# A nanobody against an acidic face of a Clostridium immunity protein

A surface crowded with carboxylates is costly to bind, because every acid that gives up its water needs a polar partner in return. This site, on an Immunity protein 30 domain-containing protein from Clostridium, combined such acids with exposed hydrocarbon on its helices and a polar loop alongside. The binder was a 124-residue nanobody, numbered here sequentially along its chain. All structures and effects on binding were computed, and none was measured.

Target sequence: MSFVEQIEVNRLAVLCGIFSKEELIKFLDKIIANLDEPPYEIIEASLVFNSNMQDALHILRDYFYRRNGDDLNIHKELLHIISDKYQANEININDSIYYLDNLMKEANLDNEITSIINYLSDGLYLAEQKIYGDLETIEDEFIKFILKY

Starting nanobody: QVQLVESGGGLVQPGGSLRLSCAASGFKYVPFQMAWFRQAPGKEREGVSWLRVNSGSTTYVDSVKDRFTISRHNANNTVYLQMNMLKPEDTAIYYCAAATEITKDKGASGFDYWGQGTQVTVSS

Backbone model:
């Protein structure tokens, strides 16, 4: 995965809530430290991050799209990050679905993936409210989905 | 390599308590489910308690309900079985088990990793 693609993964991960502000700052600092001539946009985003995170994220988005980045690998990597954290028990099913819902809002995911996420989100809500289904069943369905990634 | 190591078994009088521990190591990811099974002399191995690791959901066989509690600590190293109000019929070898694949089977065949067992003896 190119560093341009890694920037977009980290940007979306912060927007979804998967990564913290501090994690993105560390990532940008690592890029700057490891390149002989870091891109101006990366330096600028790093400099304004603490005073205006939204401006920093906008700069990173524009940088990615000016370079015609490929979204397919980005979306798969974000799904993999959520899968890995869930299987490592770092996040629970509620956190996972919350991040997936946010990812749908911030990225144009494949229609089949969006349909499954909506099904799982609705199913979890209904089971938690004791309206329909049960938590064990919806957790099994979630696991079947997330193991693909 | 994956290992499950039980401890905490022993001899106890009826009405007493014991706490069994299962130290788990070598898993790439936490198992989806952990369970305690037991095998009394002359009987088949039976499930006692089940824990879905991520959700924390627990299930118990009727004979131990309200007396036994399965739990897991945040460090992800150890699963426990707190056994209260012990009866002579609870005498058995207790086994820790882990499932790394999703299955509806709560019996022994649904679990792919096993400890060596720890003896619990309840004697008047």
């Amino acid at each position: 995965m190119s560093f341009v693609e890694q920037i977009e993964v980290n940007r979306l991960a912060v927007l979804c809530g998967i990564f913290s502000k501090e994690e993105l700052i560390k990532f940008l600092d690592k890029i700057i430290a490891n390149l002989d001539e870091p891109p101006y946009e990366i330096i600028e985003a790093s400099l304004v991050f603490n005073s205006n995170m939204q401006d920093a994220l906008h700069i990173l988005r524009d940088y990615f799209y000016r370079r015609n980045g490929d979204d397919l690998n980005i979306h798969k990597e974000l799904l993999h990050i959520i899968s890995d954290k869930y299987q490592a028990n770092e996040i629970n099913i509620n956190d996972s679905i919350y991040y997936l819902d946010n990812l749908m809002k911030e990225a144009n995911l494949d229609n089949e993936i969006t349909s499954i996420i909506n099904y799982l989100s609705d199913g979890l809500y209904l089971a938690e409210q004791k309206i329909y289904g049960d938590l064990e069943t919806i957790e099994d369905e979630f696991i079947k989905f997330i193991l693909k990634y | 390599q994956v290992q499950l190591v039980e401890s905490g078994g022993g001899l106890v009088q009826p009405g007493g308590s014991l706490r069994l521990s299962c130290a788990a190591s070598g898993f790439k990811y936490v198992p989806f489910q952990m369970a305690w099974f037991r095998q009394a002399p002359g009987k088949e191995r039976e499930g006692v308690s089940w824990l879905r690791v991520n959700s924390g959901s627990t299930t118990y066989v009727d004979s131990v309900k309200d007396r036994f509690t399965i739990s897991r600590h945040n460090a992800n190293n150890t699963v426990y079985l707190q056994m209260n109000m012990l009866k002579p019929e609870d005498t058995a070898i207790y086994y820790c088990a882990a499932a790394t694949e999703i299955t509806k089977d709560k019996g022994a065949s649904g679990f792919d990793y096993w400890g060596q067992g720890t003896q619990v003896t309840v004697s008047s």

Each trial edited the best design so far and was compared with it. Edits always refer to the nanobody.

## The helical face and its neighbouring loop

Trial 1 made Y29F/S55E. In CDR1, Tyr29 hydrogen-bonded to the target's Asp84 and lay against Gln87 and Ala88; in CDR2, Ser55 hydrogen-bonded to the target's Glu139. The result was a large predicted loss, and the variant could not be placed reliably. Phenylalanine lacks the hydroxyl for Asp84, and glutamate would face a like charge, so either edit could have been responsible.

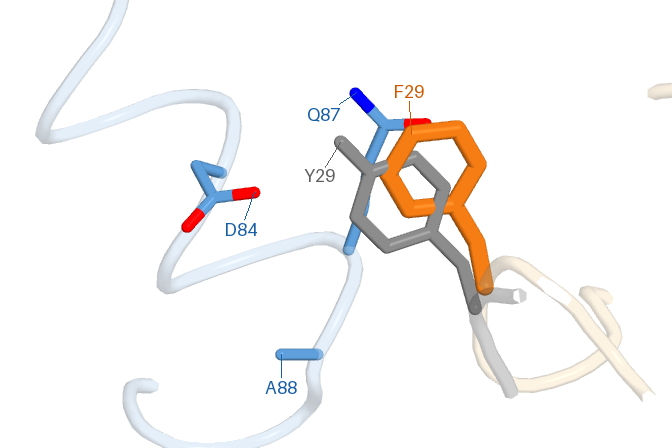
Y29F overlaid on the earlier pose near Asp84, Gln87 and Ala88, with the old side chain gray, the new one orange and target residues blue. Throughout, dashed lines are the polar contacts of just the one model drawn; a bond that most other predictions lack is treated as absent in the text.

Trial 2, Y29K/I102G/K106I, changed the same tyrosine and two CDR3 residues: Ile102, which rested on the target's Asp140 and Ile143, and Lys106, which formed a salt bridge with its Glu136. Predicted binding was much weaker, with no dependable model of the complex. Lysine might have reached Asp84, but probably could not repay the removal of a ring, a packing side chain and an ion pair.

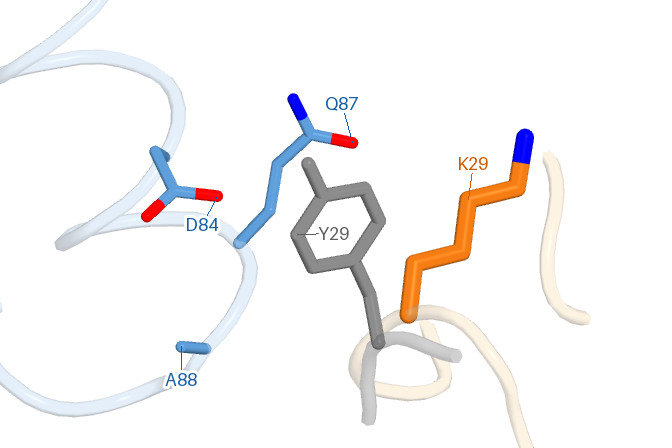
Y29K overlaid near the target's Asp84, Gln87 and Ala88.

In trial 3 the edits were R52H/N54H/K104Y. Arg52 paired with the target's Glu136, Glu139 and Asp140, and Lys104 also with Asp140. Asn54 nestled against the target's Tyr86 and Asn92, hydrogen-bonding to Asn89 and the backbone of Ile91 and Ile93. The set was predicted to be very harmful, and the binding position became uncertain. Histidine is mostly neutral, so it was likely a poor substitute for arginine, and its ring may not have fitted where the small amide had.

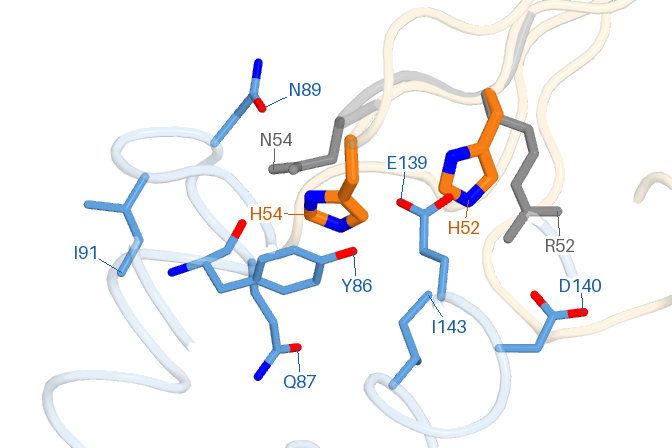
N54H and R52H overlaid near the target's Tyr86, Asn89, Ile91, Glu139 and Asp140.

Trial 4 combined N54V/I102R, replacing the amide at the target's loop and the isoleucine over Asp140 and Ile143. This was predicted to impair binding severely, and no clear pose emerged. Valine cannot hydrogen-bond through its side chain, which may have left the loop's polar groups unsatisfied. Any attraction between the new arginine and Asp140 was not enough to compensate.

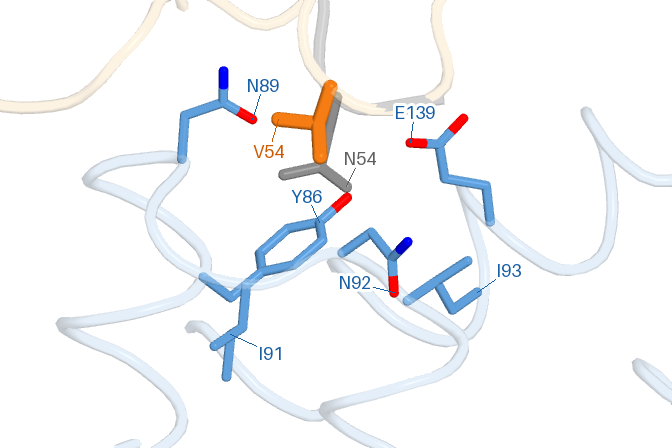
N54V overlaid near the target's Asn89, Ile91, Asn92 and Ile93.

Trial 5, Y29F/F32V/S55D, altered the partners of Asp84 and Glu139 along with Phe32 of CDR1, which covered the target's Ile143 and Leu147. A large predicted loss followed, without a trustworthy complex. As in trial 1, a hydroxyl was gone and an acid faced Glu139, so the cost of shrinking residue 32 could not be separated out.

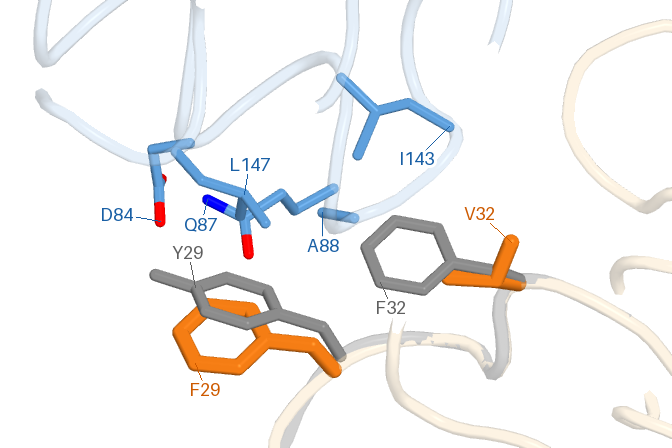
Y29F and F32V overlaid near the target's Asp84, Gln87, Ile143 and Leu147.

## The acidic cluster and its edges

Trial 6 made Y29S/R52K, exchanging the ring on Gln87 and Ala88 and the arginine among Glu136, Glu139 and Asp140. Predicted binding was far weaker, and the nanobody had no settled position. Retaining a hydroxyl and a positive charge was insufficient, perhaps for geometric reasons: serine has little reach, and lysine cannot span neighbouring carboxylates as a broad guanidinium group can.

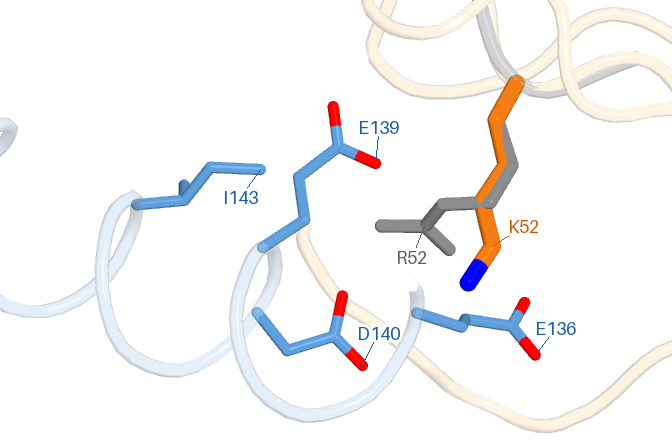
R52K overlaid near the target's Glu136, Glu139 and Asp140.

F32E/R52Q/K104G, in trial 7, replaced the ring over Ile143 and Leu147, the arginine in the acidic cluster and the lysine paired with Asp140. Together these were predicted to be highly harmful, leaving no credible pose. The nanobody became more negative while approaching an acidic surface, and glutamate faced hydrocarbon, both plausible penalties.

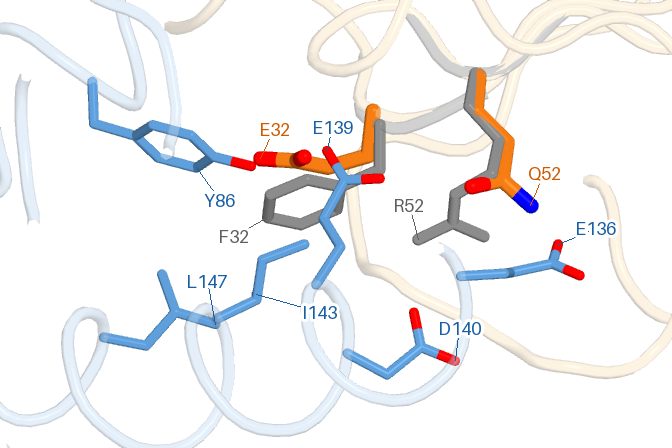
R52Q and F32E overlaid near the target's Glu136, Glu139, Asp140, Ile143 and Leu147.

Trial 8 tested R52S/I102V, shortening Arg52, partner of the clustered acids, and Ile102, which touched Asp140 and Ile143. The predicted loss was large and the docking unresolved. Valine is only one carbon smaller than isoleucine, so the vanished salt bridges were the likelier cause, though neither edit was tested alone.

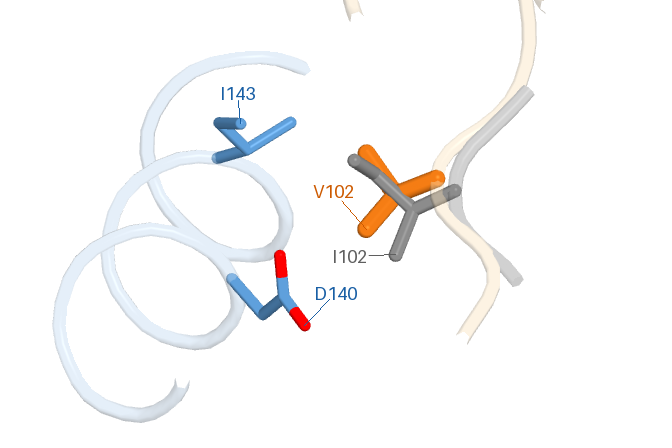
I102V overlaid near the target's Asp140 and Ile143.

Trial 9 introduced Y29T/V30P/V53Y. Beside Tyr29 and its bond to Asp84, Val30 made a main-chain hydrogen bond with the target's Gln87 and leaned on Asn89, which the binder's Val53 only grazed. The combination was predicted to impair binding greatly, and its placement was unreliable. Proline has no backbone NH and restricts the chain, so it may have disrupted the pairing with Gln87, while threonine offered little of tyrosine's surface.

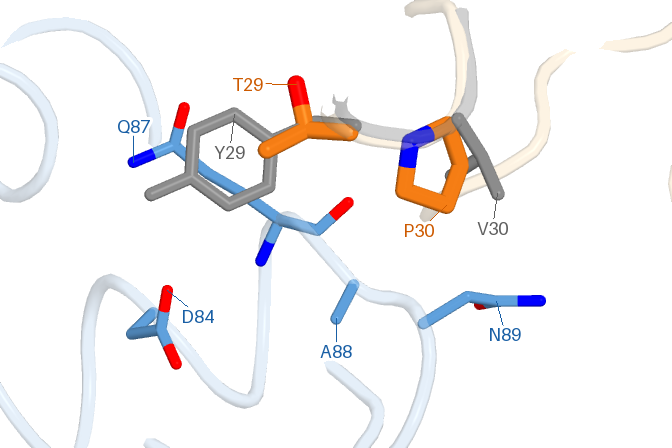
Y29T and V30P overlaid near the target's Asp84, Gln87, Ala88 and Asn89.

## Around Asp140, Ile143 and Leu147

In trial 10, S55G/I102F removed the hydroxyl bonded to Glu139 and enlarged the residue lying on Asp140 and Ile143. Predicted binding was weaker, though less drastically than in the preceding trials, and the pose remained doubtful. The lost hydrogen bond may have outweighed whatever surface the ring added.

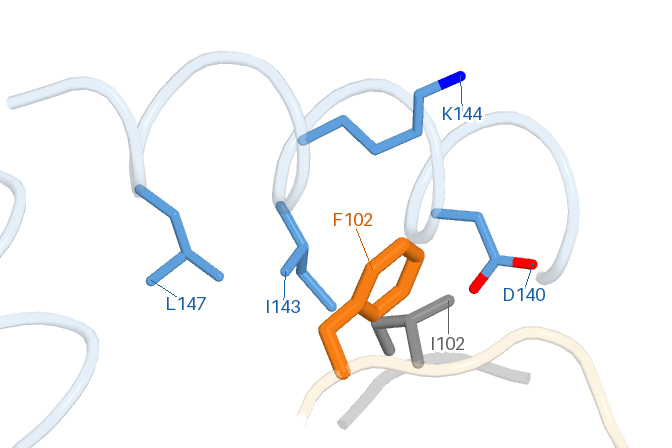
I102F beside the target's Asp140, Ile143, Lys144 and Leu147.

Trial 11 made F32L/N54G/I102F, changing both side chains that met Ile143 and the asparagine that bonded to the target's loop. It brought a large predicted loss and no convincing arrangement of the chains. The hydrophobic edits at least preserved the chemical character of their positions, whereas glycine erased the amide, making N54G the natural suspect.

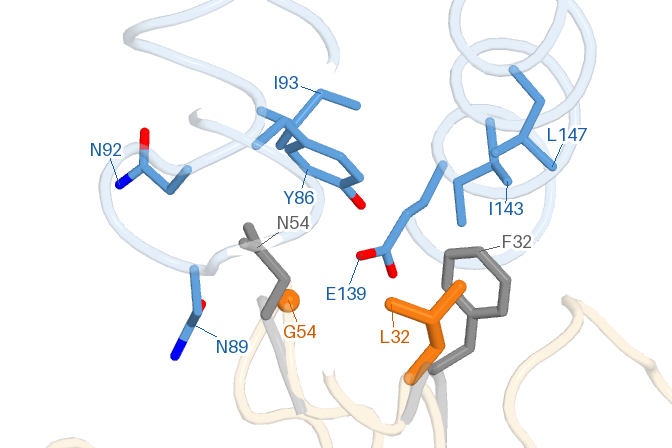
N54G and F32L overlaid near the target's Asn89, Asn92, Ile93, Ile143 and Leu147.

Y29W/S55A/I102V came in trial 12, altering the contacts with Asp84, Glu139 and Ile143, respectively. These edits were predicted to be very harmful, and the model could not position the variant with confidence. Tryptophan is aromatic and can donate a hydrogen bond, but from a different spot than tyrosine, and alanine's side chain cannot donate at all. Both polar contacts may have gone.

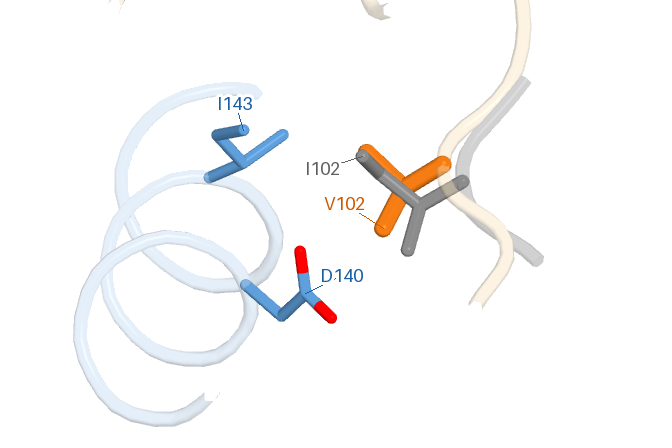
I102V overlaid beside the target's Asp140 and Ile143.

Trial 13 combined F32L/Q33R/I102F. Phe32 covered Ile143 and Leu147, Ile102 sat on Asp140 and Ile143, and Gln33 in CDR1 had no consistent contact. The outcome was a large predicted gain, and all three edits were carried forward. Arg33 formed a salt bridge with Asp140, and Phe102 spread across Asp140, Ile143 and the target's Lys144, while Leu32 only brushed its old partners. The salt bridges from the binder's Lys104 and Lys106 disappeared, so this design evidently did without them.

Arginine likely suited the acid, and the flat ring the helix surface. Trial 11 shared F32L/I102F, which suggested that adding Arg33, keeping Asn54, or both made the difference.

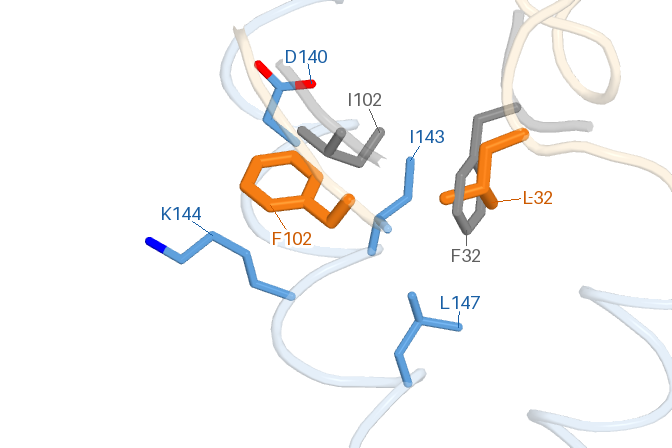
I102F and F32L beside the target's Asp140, Ile143, Lys144 and Leu147.

## The CDR2 and CDR3 periphery

Trial 14 made S57G/T103S, in CDR2 and CDR3, at residues that had no persistent contact with the target. The pair was predicted to improve binding, and this became the best design so far. Neither new residue engaged the target steadily, so contacts did not explain the gain; an effect on loop shape was possible.

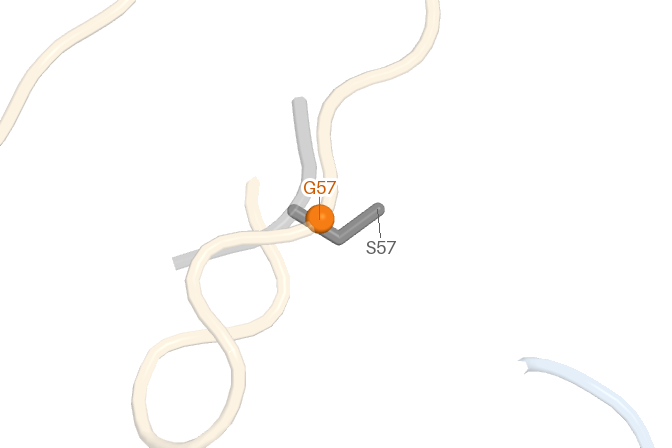
S57G, with no target residue close enough to be drawn.

## CDR1 and its neighbours across the site

Trial 15, V30L/R52N, changed the valine that paired with the Gln87 backbone and the arginine bridging Glu136, Glu139 and Asp140. Predicted binding was much weaker, with no well-defined complex. Leucine could in principle keep a main-chain bond, so the short, neutral asparagine seemed the greater liability, even with Arg33 now present.

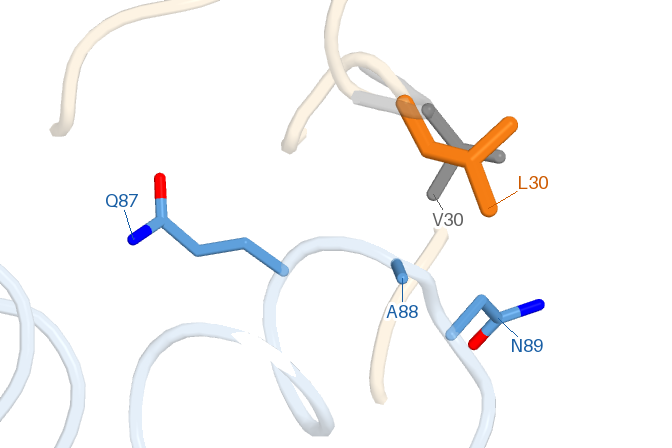
V30L overlaid near the target's Gln87, Ala88 and Asn89.

Trial 16 applied Y29R/F102L/K104S. Tyr29 still bonded to Asp84 and lay on Gln87 and Ala88, Phe102 covered Asp140, Ile143 and Lys144, and Lys104 only skimmed Asp140. The predicted loss was large, and the pose could not be trusted. With the lysine contributing so little contact, removal of the aromatic rings was the more plausible cause.

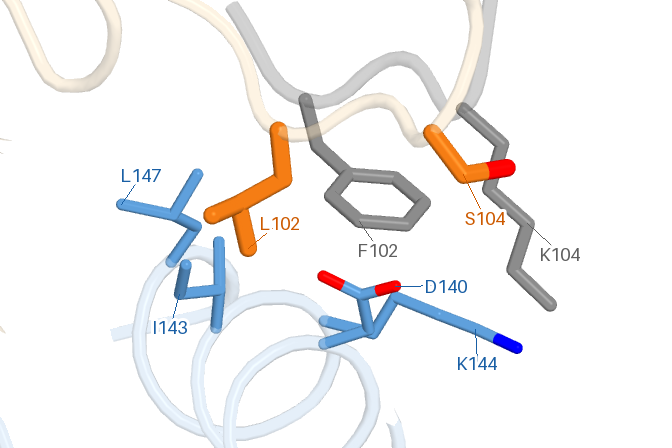
F102L and K104S overlaid near the target's Asp140, Ile143, Lys144 and Leu147.

In trial 17, Y29F/L32M/R33G replaced the tyrosine bonded to Asp84, the leucine lightly touching Ile143 and Leu147, and the arginine paired with Asp140. The set was predicted to impair binding sharply and yielded no reliable placement. Two target aspartates stood to lose polar partners, which probably mattered more than the exchange of leucine for methionine.

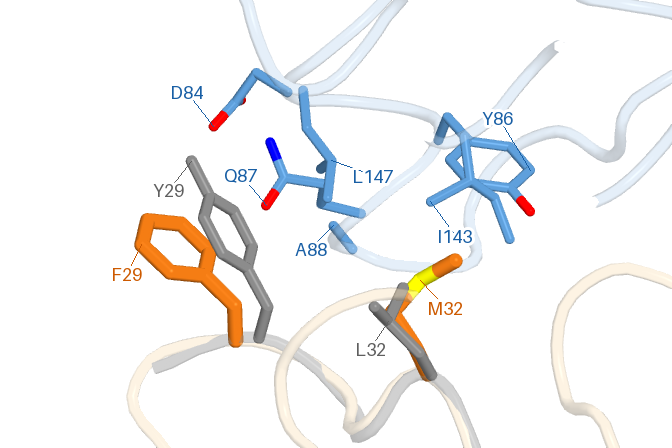
Y29F and L32M overlaid near the target's Asp84, Gln87, Ile143 and Leu147.

## The whole interface

The best design overall was that of trial 14, carrying F32L/Q33R/S57G/I102F/T103S. Its predicted binding was far stronger than the starting nanobody's, although the modelled interface was only moderately confident.

Final nanobody: QVQLVESGGGLVQPGGSLRLSCAASGFKYVPLRMAWFRQAPGKEREGVSWLRVNSGGTTYVDSVKDRFTISRHNANNTVYLQMNMLKPEDTAIYYCAAATEFSKDKGASGFDYWGQGTQVTVSS

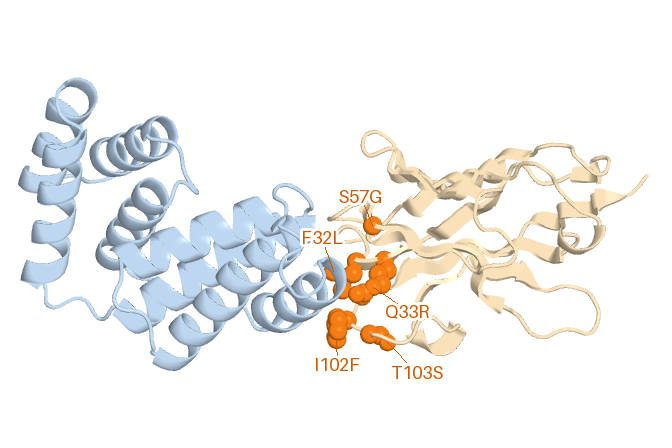
The final complex, with the target pale blue, the binder pale orange and side chains that differ from the start as orange spheres.

Every trial changed several residues, so the preferences at single positions remained inferences. At the target's acidic cluster, the predictions favored arginines: Arg52 spanning Glu136, Glu139 and Asp140, and Arg33 joining at Asp140, with the small hydroxyl of Ser55 serving Glu139. Beside these, they favored a broad hydrophobic ring, Phe102, across Asp140, Ile143 and Lys144, with leucine sufficient at position 32.

At the other end of the site, they favored Tyr29, whose ring and hydroxyl together served Asp84, Gln87 and Ala88, an intact main-chain bond from Val30 to Gln87, and the compact amide of Asn54 against Asn89 and the Ile91 backbone. They disfavored designs that put acids opposite Glu139 or the Ile143 and Leu147 patch, placed proline at position 30, or replaced Tyr29, Arg52, Asn54 or Ser55, even with close chemical relatives.